Designing a minibinder against a bacterial cupin domain

The target is a bacterial protein with a conserved cupin 2 barrel domain, and the binder is a helical miniprotein of 63 residues.

Target sequence: MTRTTETGAFVRSAETAWQQMAPGVQRQILGYGPDLMMVRVEFEAGAIGAVHHHPHRQVTYVAAGAFEVTVGDESETLGAGDCFFARADVPHGVRALEAGTLVDVFTPARADFLA

Starting binder sequence: QRPVTPDEMIAVFEYYRNGDYREARREARSMLRRLAGANSALSRHMKKDLRILLAHLRKELPQ

In silico complex, binder last:
Amino acid sequence: MTRTTETGAFVRSAETAWQQMAPGVQRQILGYGPDLMMVRVEFEAGAIGAVHHHPHRQVTYVAAGAFEVTVGDESETLGAGDCFFARADVPHGVRALEAGTLVDVFTPARADFLA
Amino acid sequence: QRPVTPDEMIAVFEYYRNGDYREARREARSMLRRLAGANSALSRHMKKDLRILLAHLRKELPQ
């Protein structure tokens, strides 16, 4: 199944589908093209974004809440306004300390999310 | 003892997501045993995630 390679200039969250990723974790793919993708992820308190890695570089903005974040061999607690950077193939995971929102940006786009 | 990998972490949480609770429990316990001597930030993060998963699984499994 083939999906579009990019969105239009404007993406409205209310018109964009949500996907259940794990208990207490929902994802919404927002604007993207081949080299860039933004994803919004909502977490219930205590929900886990399991440790994983991928070749895509990622910056993640904490839009709300507080998260325990591990990137490689470093851990921090991040709150609203904070960011983490995962370089290519660096293992990373998050745990929501309270209900929260992460905004992930990938380069290149996570084509695996579109398949 | 082989190290626990990120791919294994993804897999065990997928068992839980899919309702394969006995498999998730078996794998989480095995992974915690394999992590017992590891003290990196990543290993500590993984251990805590696995303990939380096991706590959730106690709610789903009769024993």

The target site combines strand residues, including Met21, Ala22, Ile48, Ala50, Thr70 and Arg95, with loop residues such as Pro23, Val51 to His53, Asp73 and Pro91. The binder meets it with helices 1 and 3. All structures and outcomes here are predictions from a model, plausible but untested by experiment. Each round mutates the reference, meaning the best binder so far, initially the starting design.

Round 1 combines Arg17Leu, Leu42Ile, His45Pro and Lys48Ile. Arg17 hydrogen bonds to the target backbone at Gln20 and Met21, Leu42 touches target Val51, Thr70 and Pro91, His45 hydrogen bonds to target Thr70 and Arg95, and Lys48 lies against that arginine. The variant ranks far lower, with no reliable placement on the target. Proline inside helix 3 is an obvious suspect, since it interrupts helical hydrogen bonding, but the other mutations may contribute.

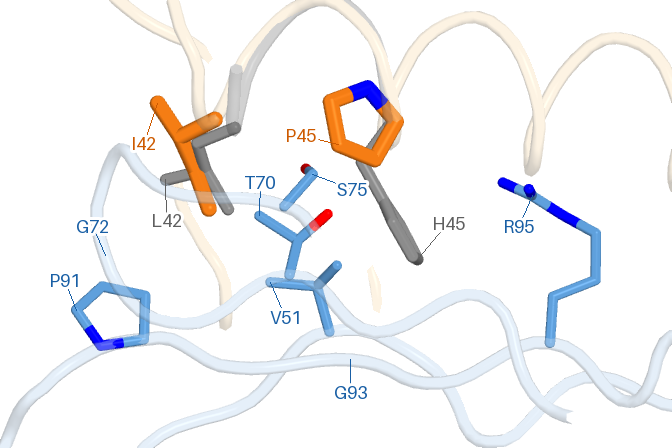
His45Pro and Leu42Ile are overlaid on the reference pose near target Val51, Thr70 and Pro91, with old side chains gray, new ones orange and target residues blue. These views use one predicted model apiece and draw its polar contacts as dashes; the description keeps to bonds found in a majority of the models.

Round 2 tries Pro6Val, Tyr16Phe, Ser40Gln and Asp49Glu. Pro6 nestles among target Val51, His52, His53 and Pro91, Tyr16 rests on target Pro23, Ser40 grazes target Asp73, and Asp49 touches target Ile48 and forms a salt bridge with Arg95. The set is predicted to be strongly deleterious. Val6 keeps proline's partners, Phe16 adds target Ala22, Gln40 leans on Asp73, and Glu49 trades the salt bridge for a hydrogen bond to the Val51 backbone. Binder Phe13 loses target Ile48 and Arg17 its bond to Gln20, so the fit may have shifted unfavorably.

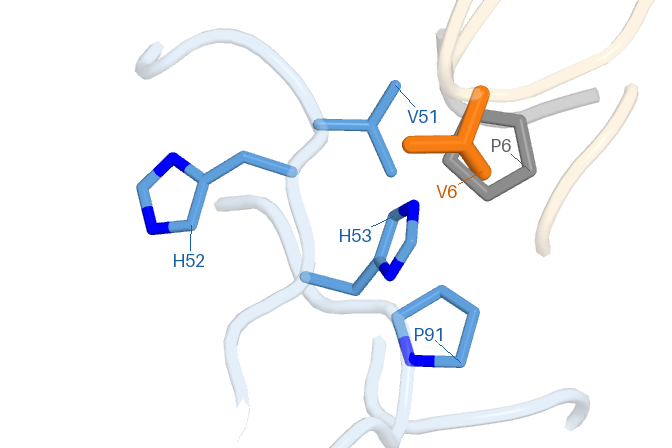
Pro6Val is shown with target Val51, His52, His53 and Pro91.

In round 3, Pro6Tyr replaces the proline against the target's histidine loop, and Lys48Glu reverses a positive charge beside target Arg95. The design ranks far lower and has no dependable pose. The charge reversal should suit the arginine, so suspicion falls on tyrosine, probably too bulky for the space proline fills.

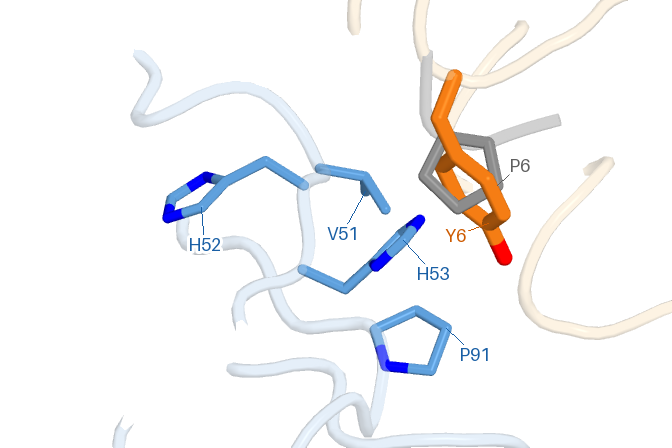
Pro6Tyr is shown with target Val51 to His53 and Pro91.

Round 4 pairs Met46Phe, at a contact with target Val51, with Asp49Ala, at the residue bridging to target Arg95. The pair is predicted to be strongly deleterious, and the model cannot settle on a complex. A rigid ring may fit less well than flexible methionine, and alanine offers no polar interaction.

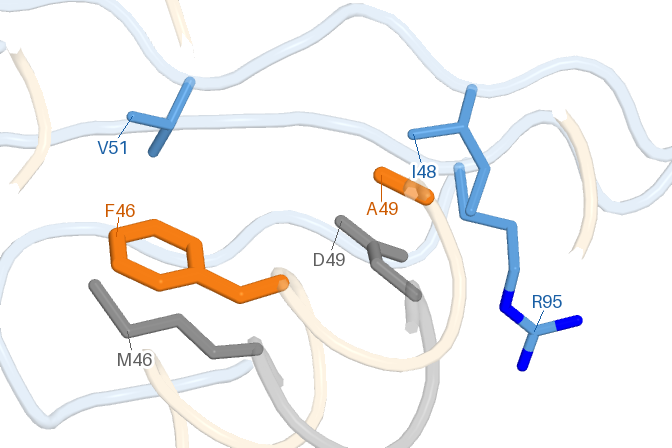
Asp49Ala and Met46Phe are shown with target Ile48, Val51 and Arg95.

Round 5 brings Tyr16Leu, Ala41Arg, Leu42Val and His45Trp. On the target, Tyr16 meets Pro23, Ala41 meets Asp73 and Glu74, and Leu42 and His45 share Thr70. This variant ranks far lower, without a convincing pose. Arginine could complement the acidic pair, but shortening residue 42 while enlarging residue 45 may spoil the seating of helix 3.

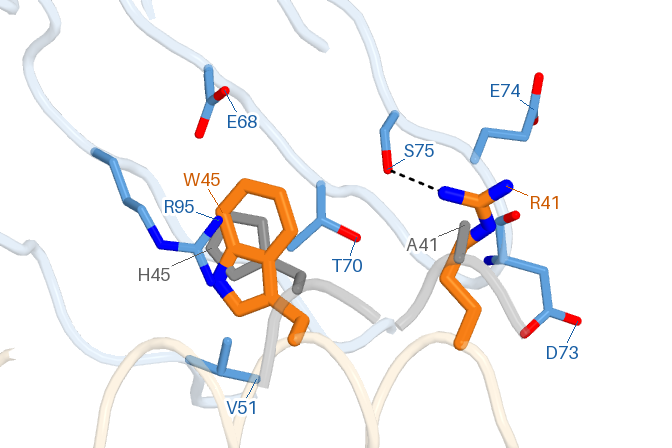
His45Trp and Ala41Arg are shown near target Thr70, Asp73, Glu74 and Arg95.

Round 6 makes Tyr16His and Arg17Met in helix 1, where tyrosine covers target Pro23 and arginine bonds to the backbone of target Gln20 and Met21. The design ranks higher, and both mutations enter the reference. His16 only brushes Pro23, while Met17 lies along Gln20, Ala22 and Pro23. Arginine's hydrogen bonds are thus dispensable here. Nonpolar contact may suit this stretch better, though either mutation could account for the gain.

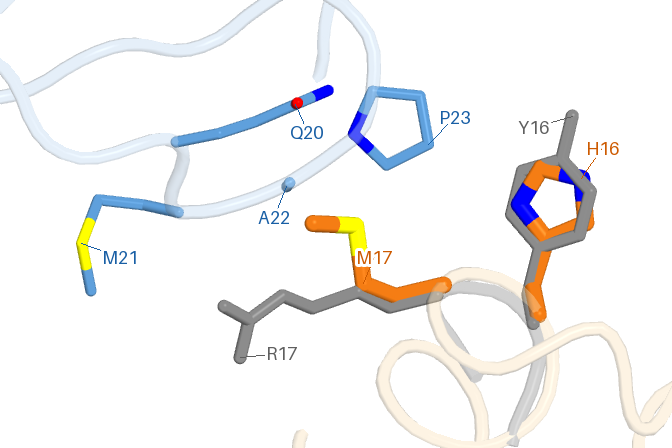
Arg17Met and Tyr16His are shown with target Gln20, Met21, Ala22 and Pro23.

Round 7 combines Pro6Tyr, at the target's histidine loop, with His56Tyr, at a helix 3 position lacking a steady target partner. The result ranks far lower, and its placement is uncertain. Pro6Tyr is shared with round 3, which strengthens the case for crowding there.

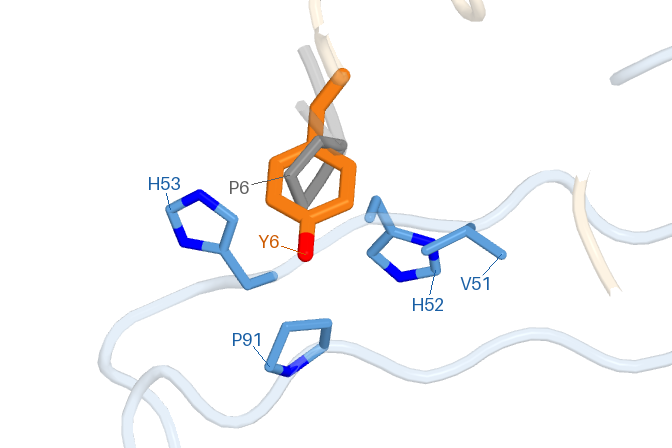
Pro6Tyr is drawn beside target Val51, His52, His53 and Pro91.

Round 8 introduces Ile10Leu, Ser40Gly, Met46Asp and Asp49Gln. Ile10 touches target His52, Ser40 skims target Asp73, Met46 covers target Val51, and Asp49 pairs with target Arg95. Together they are predicted to be strongly deleterious, leaving no credible pose. Putting a carboxylate against nonpolar Val51 is a plausible cost, as is neutralizing residue 49.

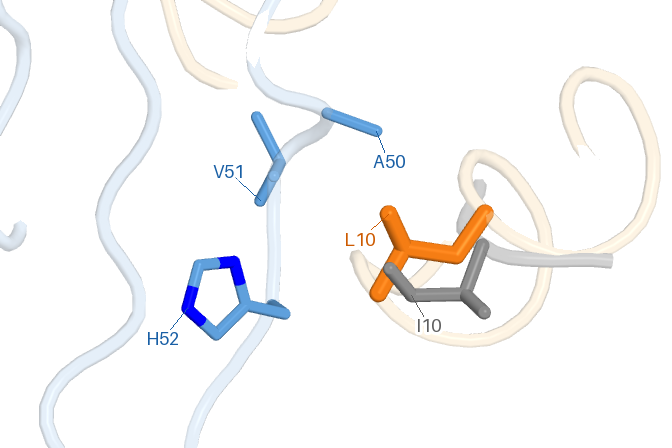
Ile10Leu is overlaid on the reference pose near target Ala50, Val51 and His52.

Round 9 tests Met9Trp, Met17Ile, Ser40His and Leu42Tyr. Met9 and Leu42 both contact target Val51, Met17 rests by target Ala22 and Pro23, and Ser40 is at the edge of target Asp73. The variant ranks far lower and cannot be placed with confidence. Large aromatic rings converging on Val51 may hold the helices away from the surface.

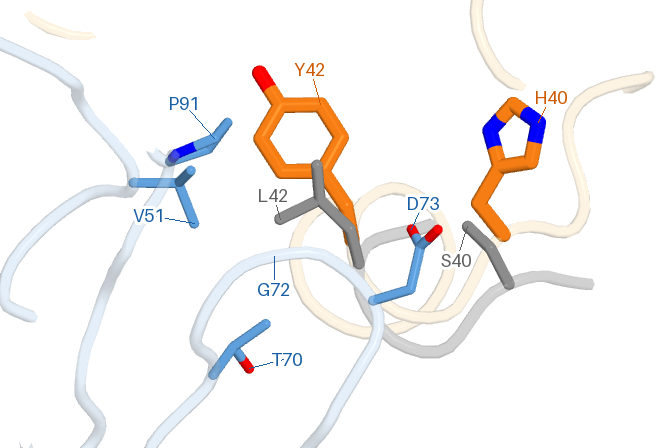
Leu42Tyr and Ser40His are shown near target Val51, Thr70, Asp73 and Pro91.

Round 10 changes helix 3 with Ala41Ile, His45Ala, Lys48Glu and His56Tyr. Ala41 touches target Asp73 and Glu74, His45 bonds to target Thr70 and Arg95, Lys48 sits near that arginine's like charge, and His56 has no steady partner. The combination is predicted to be beneficial and becomes the reference.

Ile41 keeps its backbone hydrogen bond to target Asp73 and extends to Ser75. Ala45 touches only target Thr70, Glu48 just grazes Arg95, and Tyr56 reaches Pro23. Elsewhere, binder Asp7 hydrogen bonds to target His53, and binder Asp49 now bonds to the Val51 backbone in place of Arg95, while Pro6 and Met9 lose Val51 and Met17 loses Gln20. Added packing at both ends of helix 3 and relief of charge repulsion may all help, though none is isolated. Since Lys48Glu and His56Tyr are tolerated here, Pro6Tyr probably explains rounds 3 and 7.

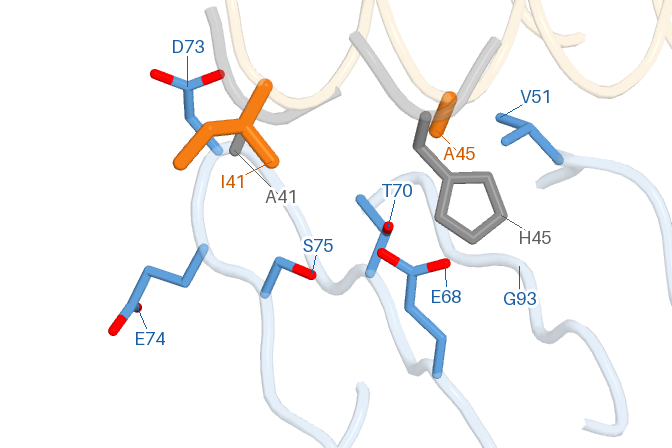
Ala41Ile and His45Ala are shown near target Thr70, Asp73, Glu74 and Ser75.

Round 11 makes Pro6Gln and Leu42Ser. Pro6 now touches target His52, His53 and Pro91, while Leu42 touches target Val51 and Pro91 and bonds through its backbone to Asp73. The design ranks far lower, with no trustworthy pose. Both replacements are polar, and they likely strip the nonpolar cover from Pro91.

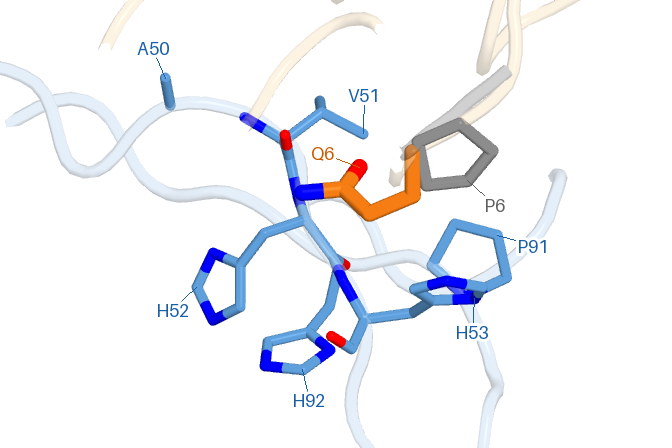
Pro6Gln is overlaid on the reference pose near target His52, His53 and Pro91.

Round 12 couples Pro6Tyr, against target His52, His53 and Pro91, with Met31Leu, at a helix 2 position without steady target contact. The prediction is strongly deleterious, and the binding mode is unresolved. Leucine could disturb the fold, but tyrosine is again the simpler explanation.

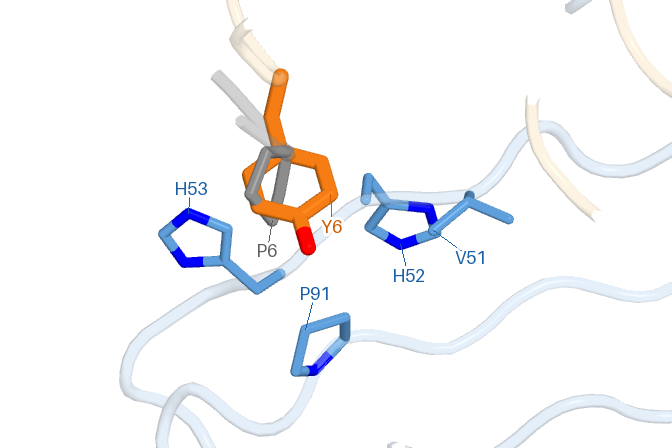
Pro6Tyr is shown among target Val51, His52, His53 and Pro91.

Round 13 carries Phe13Trp, Leu42Ala, Glu48Gln and Asp49Thr. Phe13 and Asp49 both touch target Ile48 and Ala50, Leu42 spans target Val51 and Pro91, and Glu48 skirts target Arg95. The variant ranks far lower and finds no definite pose. Tryptophan may overfill its space, alanine may leave a gap, and threonine may miss aspartate's hydrogen bond to the Val51 backbone.

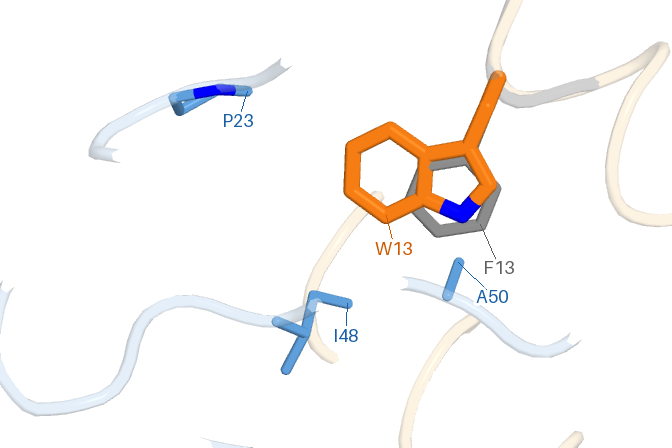
Phe13Trp is overlaid on the reference pose near target Pro23, Ile48 and Ala50.

Round 14 applies Met17Ser and Ile52Val with the reversions Ile41Ala and Ala45His. Met17 currently touches target Met21 and Ala22, binder Ile52 meets target Ile48, Ile41 spans target Asp73 to Ser75, and Ala45 meets target Thr70. The design ranks lower. Ser17 has no steady partner, Ala41 loses Ser75, and Val52 keeps its contact. His45 regains its Thr70 hydrogen bond and broader contacts, which apparently do not offset the packing lost elsewhere.

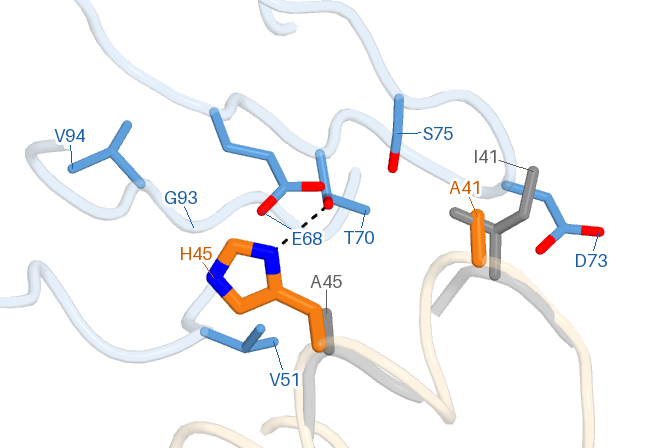
Ala45His and Ile41Ala are shown near target Val51, Thr70, Asp73 and Ser75.

Round 15 makes Val12Ala in helix 1 and Asp20Gln in the following loop, where neither original residue steadily touches the target. The pair is predicted to be neutral, and the reference stays. The replacements make no steady contact either, which probably explains the tolerance.

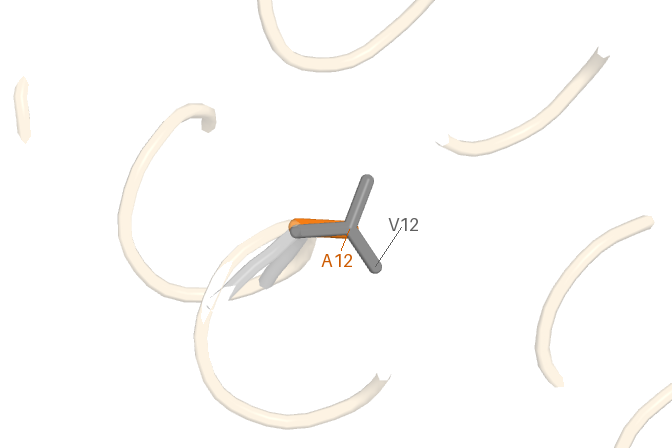
Val12Ala is shown with no target residue close enough to draw.

Round 16 joins Pro6Tyr, at the contact with target His52, His53 and Pro91, to Leu57Thr, which has no regular target partner. The variant ranks far lower, lacking a reliable pose. Threonine could weaken helix 3, but the same outcome with differing companions points to tyrosine at position 6.

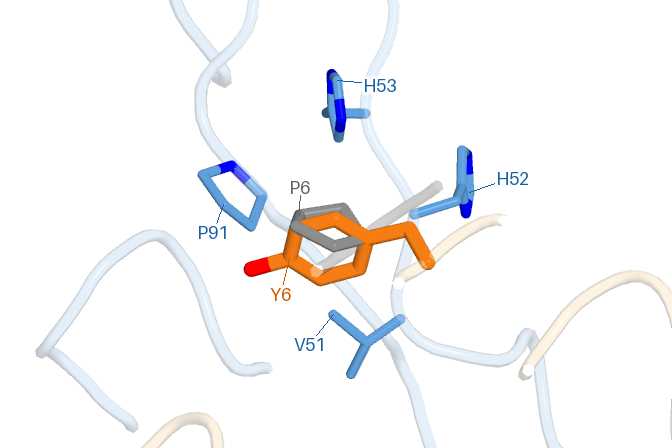
Pro6Tyr is drawn with target Val51 to His53 and Pro91.

Round 17 tries Pro6Thr at the target's histidine loop and Met46Ile at the contact with target Val51. The pair is predicted to be strongly deleterious. Yet both residues keep their partners, and Thr6 adds a hydrogen bond to target His53, so the contacts do not explain the drop. Proline's rigidity near the start of helix 1, or methionine's unbranched shape, may matter.

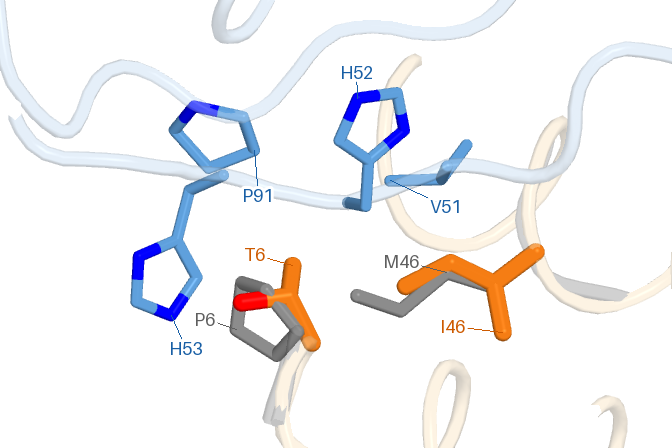
Pro6Thr and Met46Ile are shown with target Val51, His52, His53 and Pro91.

Round 18 combines Ala45Asp, Met46Arg, Glu48Gln and Asp49Gly. On the target, Ala45 touches Thr70, Met46 touches Val51, Glu48 brushes Arg95, and Asp49 bonds to the Val51 backbone. The design ranks far lower, with no assured placement. New charges at packing positions are likely costly, and glycine both removes the hydrogen-bonding side chain and tends to loosen a helix.

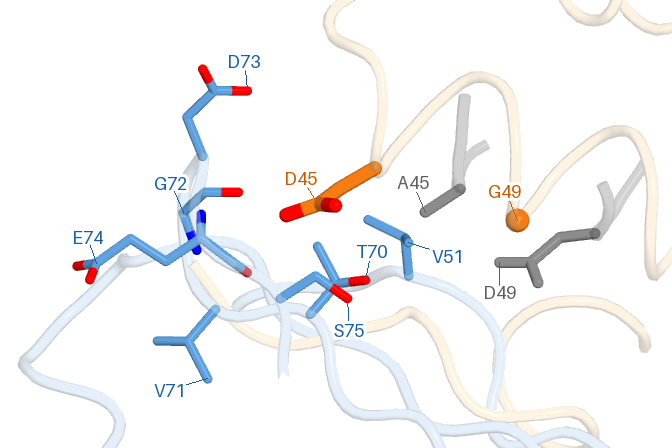
Asp49Gly and Ala45Asp are overlaid on the reference pose near target Val51, Thr70 and Asp73.

The best design is the round 10 reference, which ranks higher than the start and has a confidently predicted interface. It carries Tyr16His, Arg17Met, Ala41Ile, His45Ala, Lys48Glu and His56Tyr.

Final binder sequence: QRPVTPDEMIAVFEYHMNGDYREARREARSMLRRLAGANSILSRAMKEDLRILLAYLRKELPQ

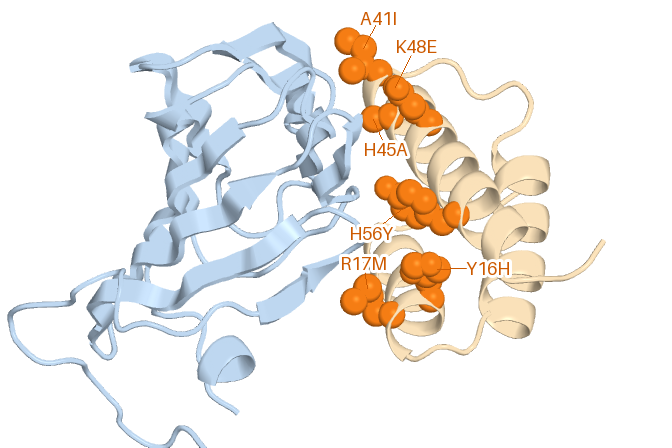
The final complex has the target in pale blue, the binder in pale orange and the side chains that differ from the start as orange spheres.

The predictions favor a closely fitted, largely nonpolar binder face with a few well-placed hydrogen bonds. They favor keeping binder Pro6 against the target's histidine loop, Leu42 and Met46 on target Val51, and Asp49 within reach of that valine's backbone. Every variant altering one of these ranks far lower, although always with other mutations present. Binder Ile10 on target His52, binder Phe13 and Ile52 on target Ile48, and binder Asp7 bonding to target His53 complete the main interface.

Around it, the favored combination has methionine at binder position 17 beside target Met21 and Ala22, histidine at 16 and tyrosine at 56 on target Pro23, isoleucine at 41 reaching target Ser75, a small alanine at 45, and glutamate in place of lysine at 48 near target Arg95. The predictions argue against replacing Pro6, especially with tyrosine, against aromatic bulk or charged replacements at 42 and 46, and against proline or glycine within helix 3. An added hydrogen bond does not by itself make a design rank higher.